A patch of protein surface that mixes oily side chains with polar and charged ones sets a binder two tasks at once. It has to cover the hydrophobic groups, and it has to leave the polar ones with either a partner or access to water. The site considered here, on an AAA+ ATPase domain-containing protein from flowering plants (Mesangiospermae), posed that problem across helices and loops where leucine, proline and aromatic rings lay among histidine, threonine, arginine and glutamate.

The target sequence was: MLFMQNGMTPLHLAVWHSIRSDNHATVKTLLEYNADCSAEDDEGMTPIKHISKGPGREKLQELLHRHLEEQRKRRALEACGEAKAKMDELEKELSNIVGLHDLKVQLRKWAKGMLLDERRRSLGLKVGARRPPHMAFLGNPGTGKTMVARVLGKLLHMVGILPTDKVTEVQRTDLVGEFVGHTGPKTRRKIQEAEGGILFVDEAYRLIPMQKSDDKDYGLEALEEIMSVMDSGKIVVIFAGYSEPMKRVIGSNEGFSRRVTKFFQFSDFNPEELAEILHIKMNNQTEQSLLYGFKLHSSCSLDAIARLIEKETTEKQRKEMNGGLVDPLLVNAREYLDLRLSFDCIDADELQTITLEDLEAGIRLFS

The starting design, a 73-residue minibinder with four helices, was: MKEDVKQIAIRYRGANPAERVAINGELMALLAAEDGTLEERAAEMRRHLRENPGSPPAQYFASRFLEVVRERQ

Folding the sequences together gives this model.
Amino acid sequence: MLFMQNGMTPLHLAVWHSIRSDNHATVKTLLEYNADCSAEDDEGMTPIKHISKGPGREKLQELLHRHLEEQRKRRALEACGEAKAKMDELEKELSNIVGLHDLKVQLRKWAKGMLLDERRRSLGLKVGARRPPHMAFLGNPGTGKTMVARVLGKLLHMVGILPTDKVTEVQRTDLVGEFVGHTGPKTRRKIQEAEGGILFVDEAYRLIPMQKSDDKDYGLEALEEIMSVMDSGKIVVIFAGYSEPMKRVIGSNEGFSRRVTKFFQFSDFNPEELAEILHIKMNNQTEQSLLYGFKLHSSCSLDAIARLIEKETTEKQRKEMNGGLVDPLLVNAREYLDLRLSFDCIDADELQTITLEDLEAGIRLFS
Amino acid sequence: MKEDVKQIAIRYRGANPAERVAINGELMALLAAEDGTLEERAAEMRRHLRENPGSPPAQYFASRFLEVVRERQ
Repeated sequence: MLFMQNGMTPLHLAVWHSIRSDNHATVKTLLEYNADCSAEDDEGMTPIKHISKGPGREKLQELLHRHLEEQRKRRALEACGEAKAKMDELEKELSNIVGLHDLKVQLRKWAKGMLLDERRRSLGLKVGARRPPHMAFLGNPGTGKTMVARVLGKLLHMVGILPTDKVTEVQRTDLVGEFVGHTGPKTRRKIQEAEGGILFVDEAYRLIPMQKSDDKDYGLEALEEIMSVMDSGKIVVIFAGYSEPMKRVIGSNEGFSRRVTKFFQFSDFNPEELAEILHIKMNNQTEQSLLYGFKLHSSCSLDAIARLIEKETTEKQRKEMNGGLVDPLLVNAREYLDLRLSFDCIDADELQTITLEDLEAGIRLFS
Repeated sequence: MKEDVKQIAIRYRGANPAERVAINGELMALLAAEDGTLEERAAEMRRHLRENPGSPPAQYFASRFLEVVRERQ
């Protein structure tokens, strides 16, 4: 006779024994040590479902029902902890974003709502499907649009809306073919690469020519291919670029205007915000960072860096580069540090500490 | 007996599928040895099988119990 497991757990086996022996000690011990009352065997039967109605079974049924309710309560508390951990991770990611208070508020509301919908579904409540929102990120270069898109990718993946946290960044040259008939397939390949994640379309207004030319048909073809997948629910499209050109592109096409439902303005960074970005970058270094292992001297306070940036850059430079100022500044500062240190220096702090003087030298190279 | 069942509950929770099969076998051996004469328990299990012919859990439990009885004879 072949041995069959039939998907049974120790609790299933103990219940069968308890029914025949009228001895509940093993069942009680398994329950005391948190045996799963809701586990199903291969036939979909829980331990409770194996107890037939009849005299003498009420004590066993009551025991299992009581522990099932205790198990449900314990699991509900654990699920609350898991959702809290996800919200804490969101707050960690948001702490690395300078400014954008309205965007952060919206992301918190959205994340909480999505986690609550997951909870509602897990409890068997009916909840309508949410479509992934398609968005426009409006602002000058270097205001953090791509970085925020990557944070959003992590968020939507974390809450289960997207299968991956992948962000596929594209622009006209990635979408438009050089020959007639090549744009559709080229765009579809990029959409396929982005499937399950975010397609981040940079400067989408470059797909619509400003004057009559053969190129206008190619760019419009790419936009139509993207629009055709925006209703699928398996991809989120973010259009990014300068505020007015992007608004015109989205407003000029009913298909986009009805599908792009969230607009976020990315304001230029002032010197105080640029100093915050510099500190964040120094605090969140990875092994791939050029300044991995380096730190800022205590003289490099937010106020000191902000005053330096205001003094040594023009408003035009800041608006043109925004956060894009920070990496070149840090690279230049490290190069100046390397120049001023003696080749014989063995002081670990001096070797890896960027001073305000280093930042000043670095920022002056922009002129 | 209680200590053995406690360890089965703890080990089962962290076990892979193959380990779970073995742990269930250990529990069945404990239950088969719990009380009295093995012949009385074997007779009870044979009766249970006759009364519940279409029940896979009953067949599984009784088969393992009777196997333990045979091994001890």

Each mutant was made from the best design so far, called the reference, and compared with it. Every gain, loss and neutral effect described here was estimated by computation rather than measured, as was every structure.

The first mutant changed lysine 6 to phenylalanine in the binder's first helix, where the lysine lay against the target's Tyr33. Predicted binding was greatly reduced. The phenylalanine still rested on Tyr33, so the contacts did not explain the loss. Pairing two aromatic rings can look attractive, but a flexible chain with a charged tip may have suited this spot better.

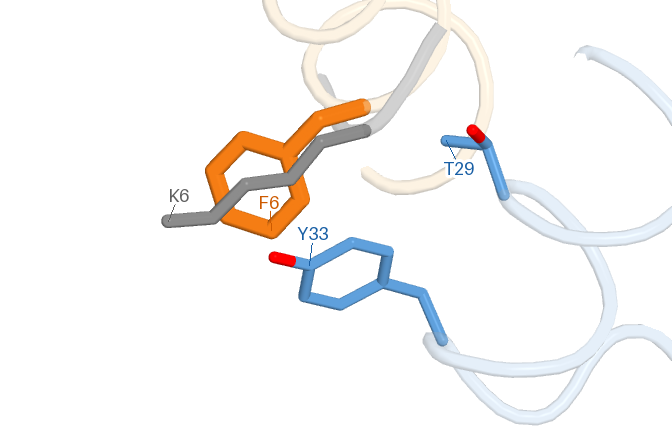
Lysine 6 to phenylalanine, with the old side chain in gray, the new one in orange and the target's Thr29 and Tyr33 in blue. Only one of the repeated predictions is pictured each time, with dashes for its possible hydrogen bonds; some don't hold up in repeat predictions, and the text doesn't count them.

In the third helix, the swap of glutamate 44 to leucine replaced a residue that only grazed the target's Arg20. Predicted binding was essentially unchanged, and the swap was not kept. Leucine made equally little contact. Nearby, the binder's Asp35 gained a hydrogen bond to the target's His17 and a salt bridge with Arg20, while the binder's Glu34 and Phe61 lost their contacts with that histidine. These shifts may have offset one another.

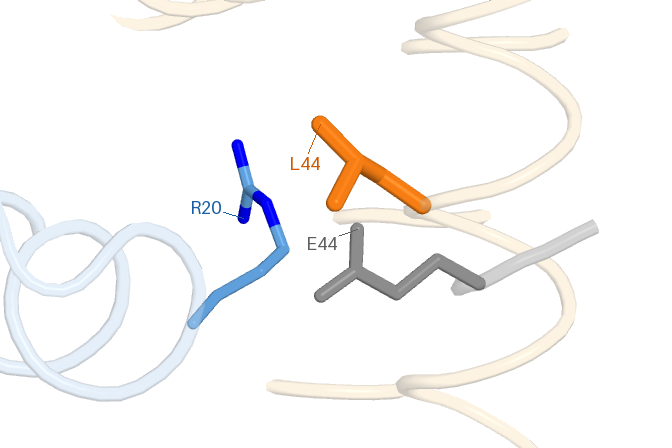
Glutamate 44 to leucine, beside the target's Arg20.

Proline 56 to glutamate put a charge in the fourth helix, at a position with no consistent target contact. By the model, this mutant was about as likely to bind as the reference, which stayed in place. The glutamate sat near the target's similarly charged Glu43, and the binder's Met45 and Arg64 came away from the target's Arg20 and Phe3, respectively. Like charges repel, but surrounding water may have softened the penalty.

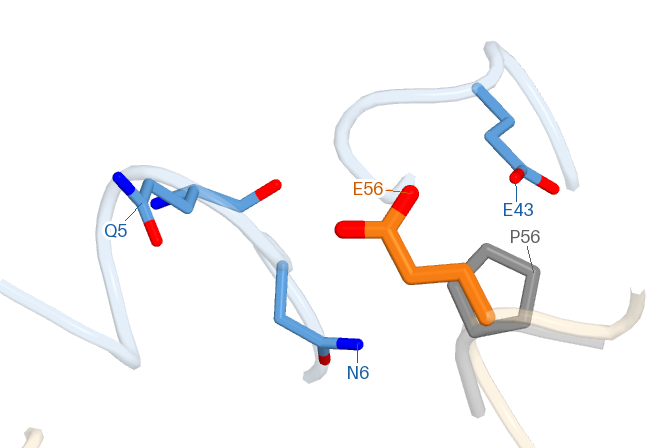
Proline 56 to glutamate, with the target's Gln5, Asn6 and Glu43.

One position along, proline 57 to alanine removed a ring that nestled against the target's Trp16 and His50. Predicted binding stayed about the same, and proline was retained. Alanine only brushed the target's Met8, Glu43 and His50, while the binder's Tyr12 gained a hydrogen bond to the backbone of that methionine. Either the proline's packing was worth little or the new bond made up for it.

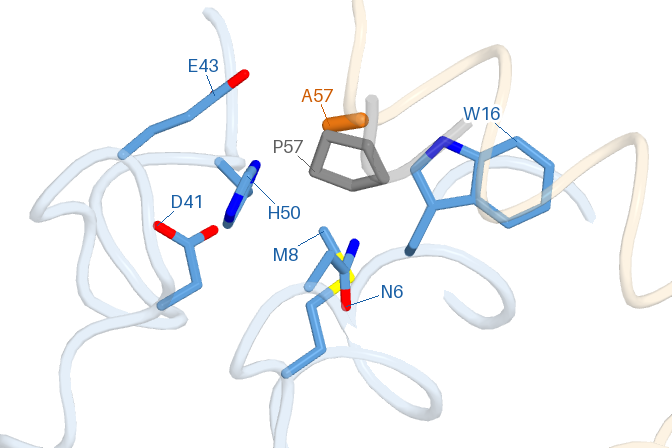
Proline 57 to alanine, among the target's Met8, Trp16, Glu43 and His50.

Histidine 48 to tyrosine altered a third-helix residue that leaned on the target's Trp16 and Arg20 and hydrogen-bonded to the arginine. The swap was predicted to have little effect on binding and was not carried forward. Tyrosine kept the packing without the hydrogen bond, which suggested that the bond was dispensable. Elsewhere, the binder's Asp35 replaced its Glu34 as a partner for the target's His17.

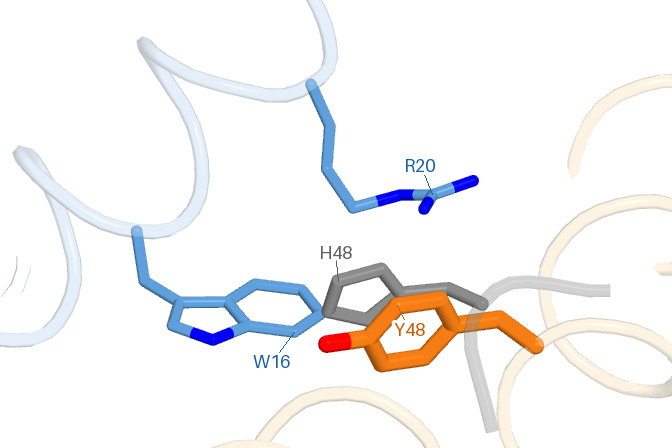
Histidine 48 to tyrosine, next to the target's Trp16 and Arg20.

The next mutant combined lysine 2 to arginine with histidine 48 to leucine. The lysine, in the first helix, touched the target's Thr29 and formed a salt bridge with its Glu32, while the histidine met the target's Trp16 and Arg20 as before. Together the swaps were predicted to improve binding, and this mutant became the reference.

Arginine kept the salt bridge and hydrogen-bonded to Thr29, and leucine settled against Trp16. The binder's Pro57 also reached the target's Glu43, while the bond from the binder's Glu34 to the target's His17 was lost. Arginine's broad, hydrogen-donating tip may have served its polar neighbors well, or leucine may have made a good nonpolar partner for tryptophan. Neither swap was tried alone, so the credit could not be assigned.

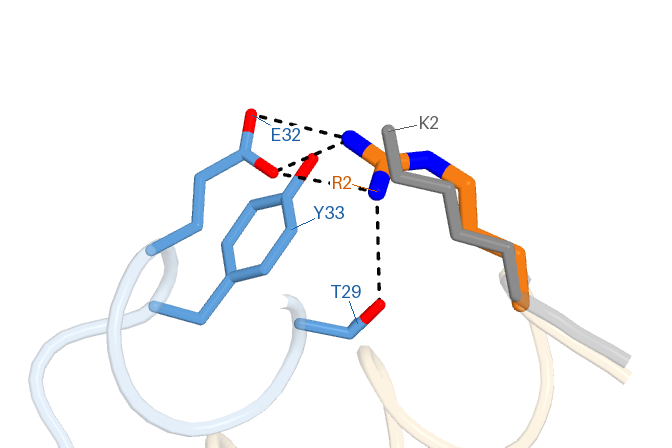
Lysine 2 to arginine, with the target's Thr29, Glu32 and Tyr33.

Phenylalanine 61 to tryptophan enlarged a fourth-helix ring that sat against the target's Leu13, Trp16 and His17. Predicted binding was reduced, so phenylalanine stayed. Tryptophan still met Trp16 and His17 but no longer Leu13, and the binder's Glu44, Pro57 and Tyr60 also lost some packing. The larger ring probably fitted this space less well and disturbed the surrounding interface.

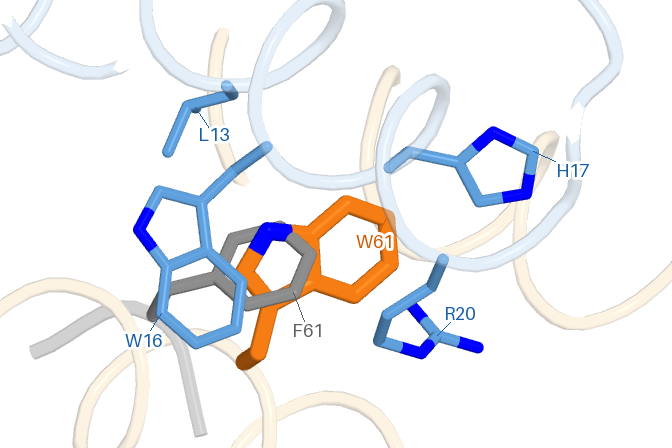
Phenylalanine 61 to tryptophan, among the target's Leu13, Trp16, His17 and Arg20.

In the second helix, leucine 31 to glycine removed a side chain that contacted the target's His17 and Thr26. This mutant was less likely to bind, by the model, and was set aside. Glycine scarcely reached His17. The binder's Val21 and Asn24 made new contacts with the target's Gln5, but its Pro57 and Tyr60 lost others. The likely cost was an uncovered patch of target, perhaps compounded by glycine's tendency to destabilize helices.

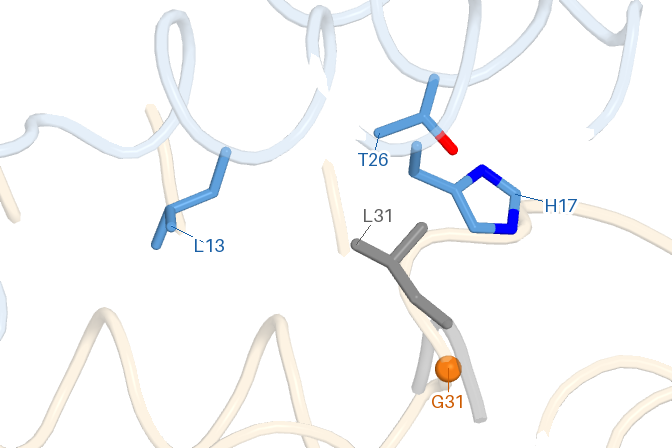
Leucine 31 to glycine, facing the target's Leu13, His17 and Thr26.

A helical turn away, leucine 27 to isoleucine reshaped a side chain lying on the target's Pro10 and Leu13. Predicted binding hardly changed, and the reference stood. Isoleucine kept only Pro10, but the binder's Leu31 spread onto the target's Leu13 and Ala14, and the binder's Glu34 regained its hydrogen bond to the target's His17. A neighbor appeared to cover what isoleucine had given up.

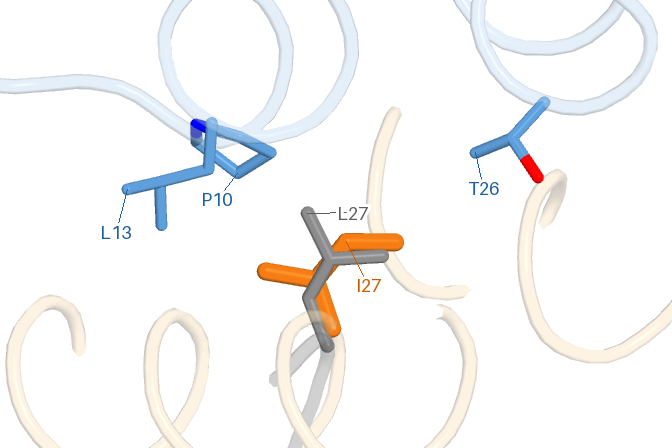
Leucine 27 to isoleucine, with the target's Pro10, Leu13 and Thr26.

Leucine 31 to phenylalanine placed an aromatic ring where leucine had met the target's His17 and Thr26. Predicted binding was improved, and the swap joined Arg2 and Leu48 in a new reference. The ring preserved those contacts and extended to the target's Leu13 and Ala14, while the binder's Glu34 again hydrogen-bonded to the target's His17. Taken with the glycine mutant, this suggested a space that leucine only partly filled: the predictions improved from glycine to leucine to phenylalanine as more of the surface was covered.

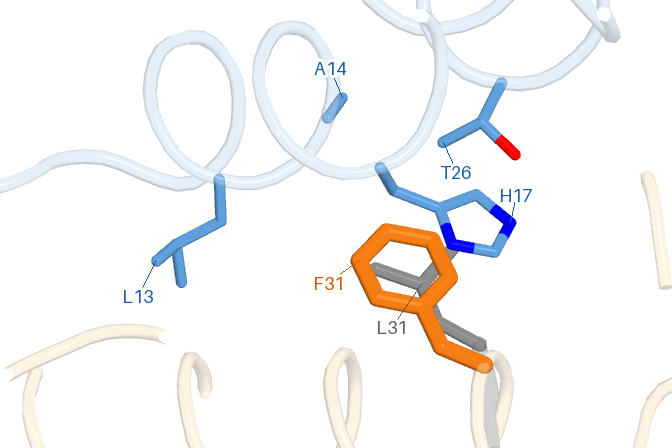
Leucine 31 to phenylalanine, facing the target's Leu13, Ala14, His17 and Thr26.

Another mutant paired asparagine 24 to methionine with glutamate 44 to asparagine. In the second helix, Asn24 hydrogen-bonded to the backbone of the target's Met8 and touched its Leu13, whereas the binder's Glu44 had only a glancing contact with the target's Arg20. The pair was predicted to impair binding severely and was dropped.

Methionine spread over the target's Phe3, Met8, Thr9, Pro10 and Leu13 but lost the hydrogen bond, and the binder's Ile8, Pro56 and Pro57 each gave up some packing. The new Asn44 barely reached the target. Covering a backbone polar group while removing its partner could have been costly, although the two swaps were not separated.

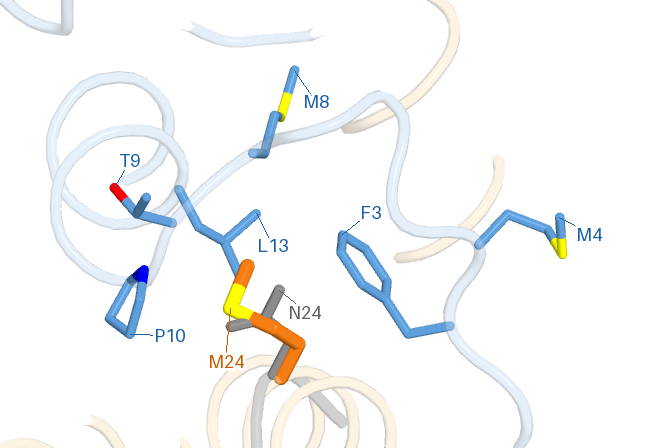
Asparagine 24 to methionine, among the target's Phe3, Met8, Thr9, Pro10 and Leu13.

Glutamate 44 to tyrosine, made alone, put a large ring at the position that skimmed the target's Arg20. By the model, this mutant was far less likely to bind, and glutamate was retained. Tyrosine packed against the arginine with no contacts lost elsewhere, so the contacts offered no explanation. Because leucine had been tolerated here in the starting design, the ring's bulk or shape seemed a likelier cause than the missing charge alone.

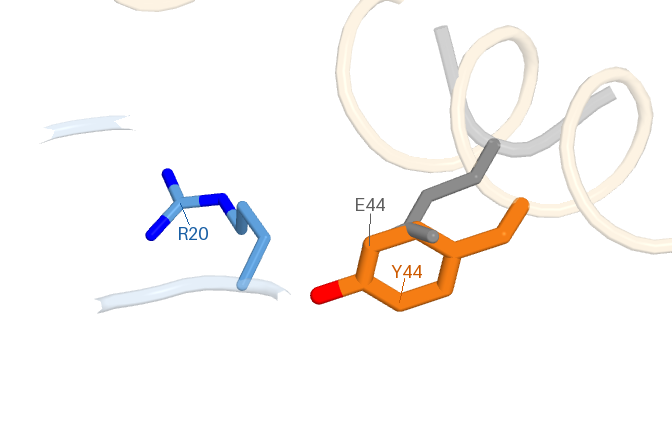
Glutamate 44 to tyrosine, beside the target's Arg20.

Glycine 25 to alanine was then tried with glutamate 67 to methionine. The glycine, in the second helix, had no regular partner on the target, while the glutamate, in the fourth, lay against the target's Met1 and Leu2. Predicted binding was sharply reduced, and neither swap was kept. The model could not place this binder on the target with confidence, leaving no new contacts to interpret. The added methyl group might have crowded the binder, or losing the glutamate might have mattered, but both ideas remained guesses.

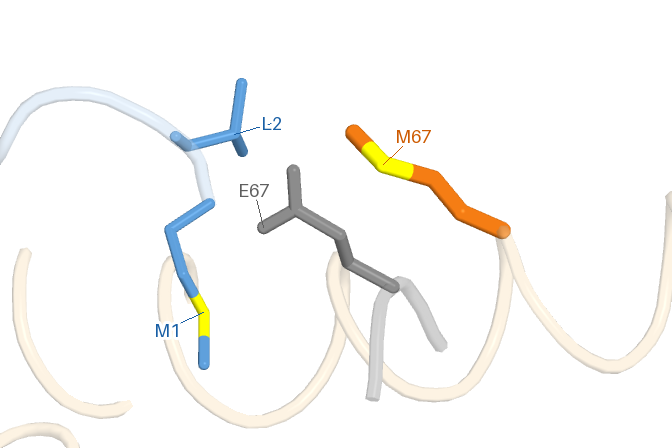
Glutamate 67 to methionine, laid onto the reference's pose near the target's Met1 and Leu2.

Back in the first helix, tyrosine 12 to arginine replaced a ring that covered the target's Thr9 and Pro10. The swap was predicted to impair binding greatly and was discarded. No reliable bound arrangement emerged here either. Aromatic rings often stack well on proline, and a flexible, charged arginine was probably a poor substitute for that flat surface.

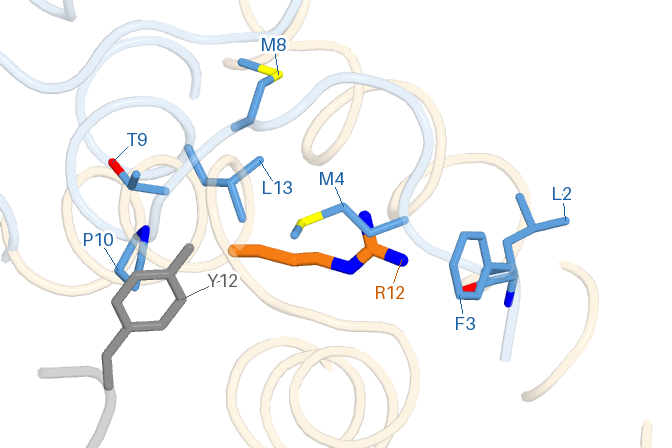
Tyrosine 12 to arginine, laid onto the reference's pose with the target's Met8, Thr9, Pro10 and Leu13.

Proline 57 to methionine came with arginine 64 to glutamine, both in the fourth helix. The proline contacted the target's Met8, Trp16 and His50, and the arginine just brushed its Met1 and Leu2. Predicted binding was reduced, leaving the reference as it was.

Methionine kept the proline's partners and added the target's His12, while glutamine met its Phe3. The binder's Tyr12 gained a hydrogen bond to the target's Met8 backbone. The target's Arg20 formed a salt bridge with the binder's Glu44 but also lay near the binder's Arg41. That repulsion, or the loss of proline's rigidity, may have outweighed the added contacts, though neither swap could be blamed individually.

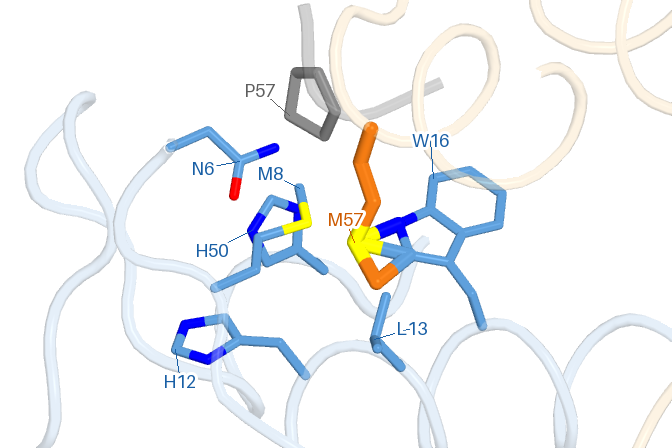
Proline 57 to methionine, among the target's Met8, His12, Trp16 and His50.

The best design overall carried lysine 2 to arginine, leucine 31 to phenylalanine and histidine 48 to leucine. By the model, it was far more likely to bind than the starting design, and its interface was predicted with confidence.

Its sequence was: MREDVKQIAIRYRGANPAERVAINGELMALFAAEDGTLEERAAEMRRLLRENPGSPPAQYFASRFLEVVRERQ

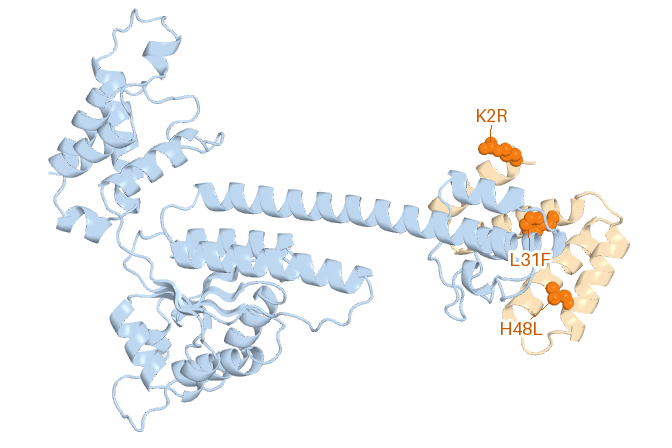
The final complex, with the target in pale blue, the binder in pale orange and the side chains that differ from the start as orange spheres.

The predictions favored a binder that covered the target's Leu13, Ala14, Trp16 and His17 with closely fitted hydrophobic side chains. Phenylalanine at binder position 31 gave the clearest single gain, while at position 61 phenylalanine was preferred to the larger tryptophan. Leucine at 48, against the target's Trp16, was favored in combination with arginine at 2, opposite the target's Glu32. Along the target's loop from Met8 to Pro10, the predictions favored tyrosine at binder position 12 and, less certainly, a hydrogen-bonding asparagine at 24. Position 27 accepted either leucine or isoleucine.

The binder swaps to avoid, by the model, were glycine at 31, tryptophan at 61, arginine at 12, phenylalanine at 6 and tyrosine at 44, along with the pairs that introduced methionine at 24, 57 or 67. Extra contact alone did not reliably improve predicted binding, and added bulk paid off most clearly where it seemed to fill an existing space without costing the contacts around it.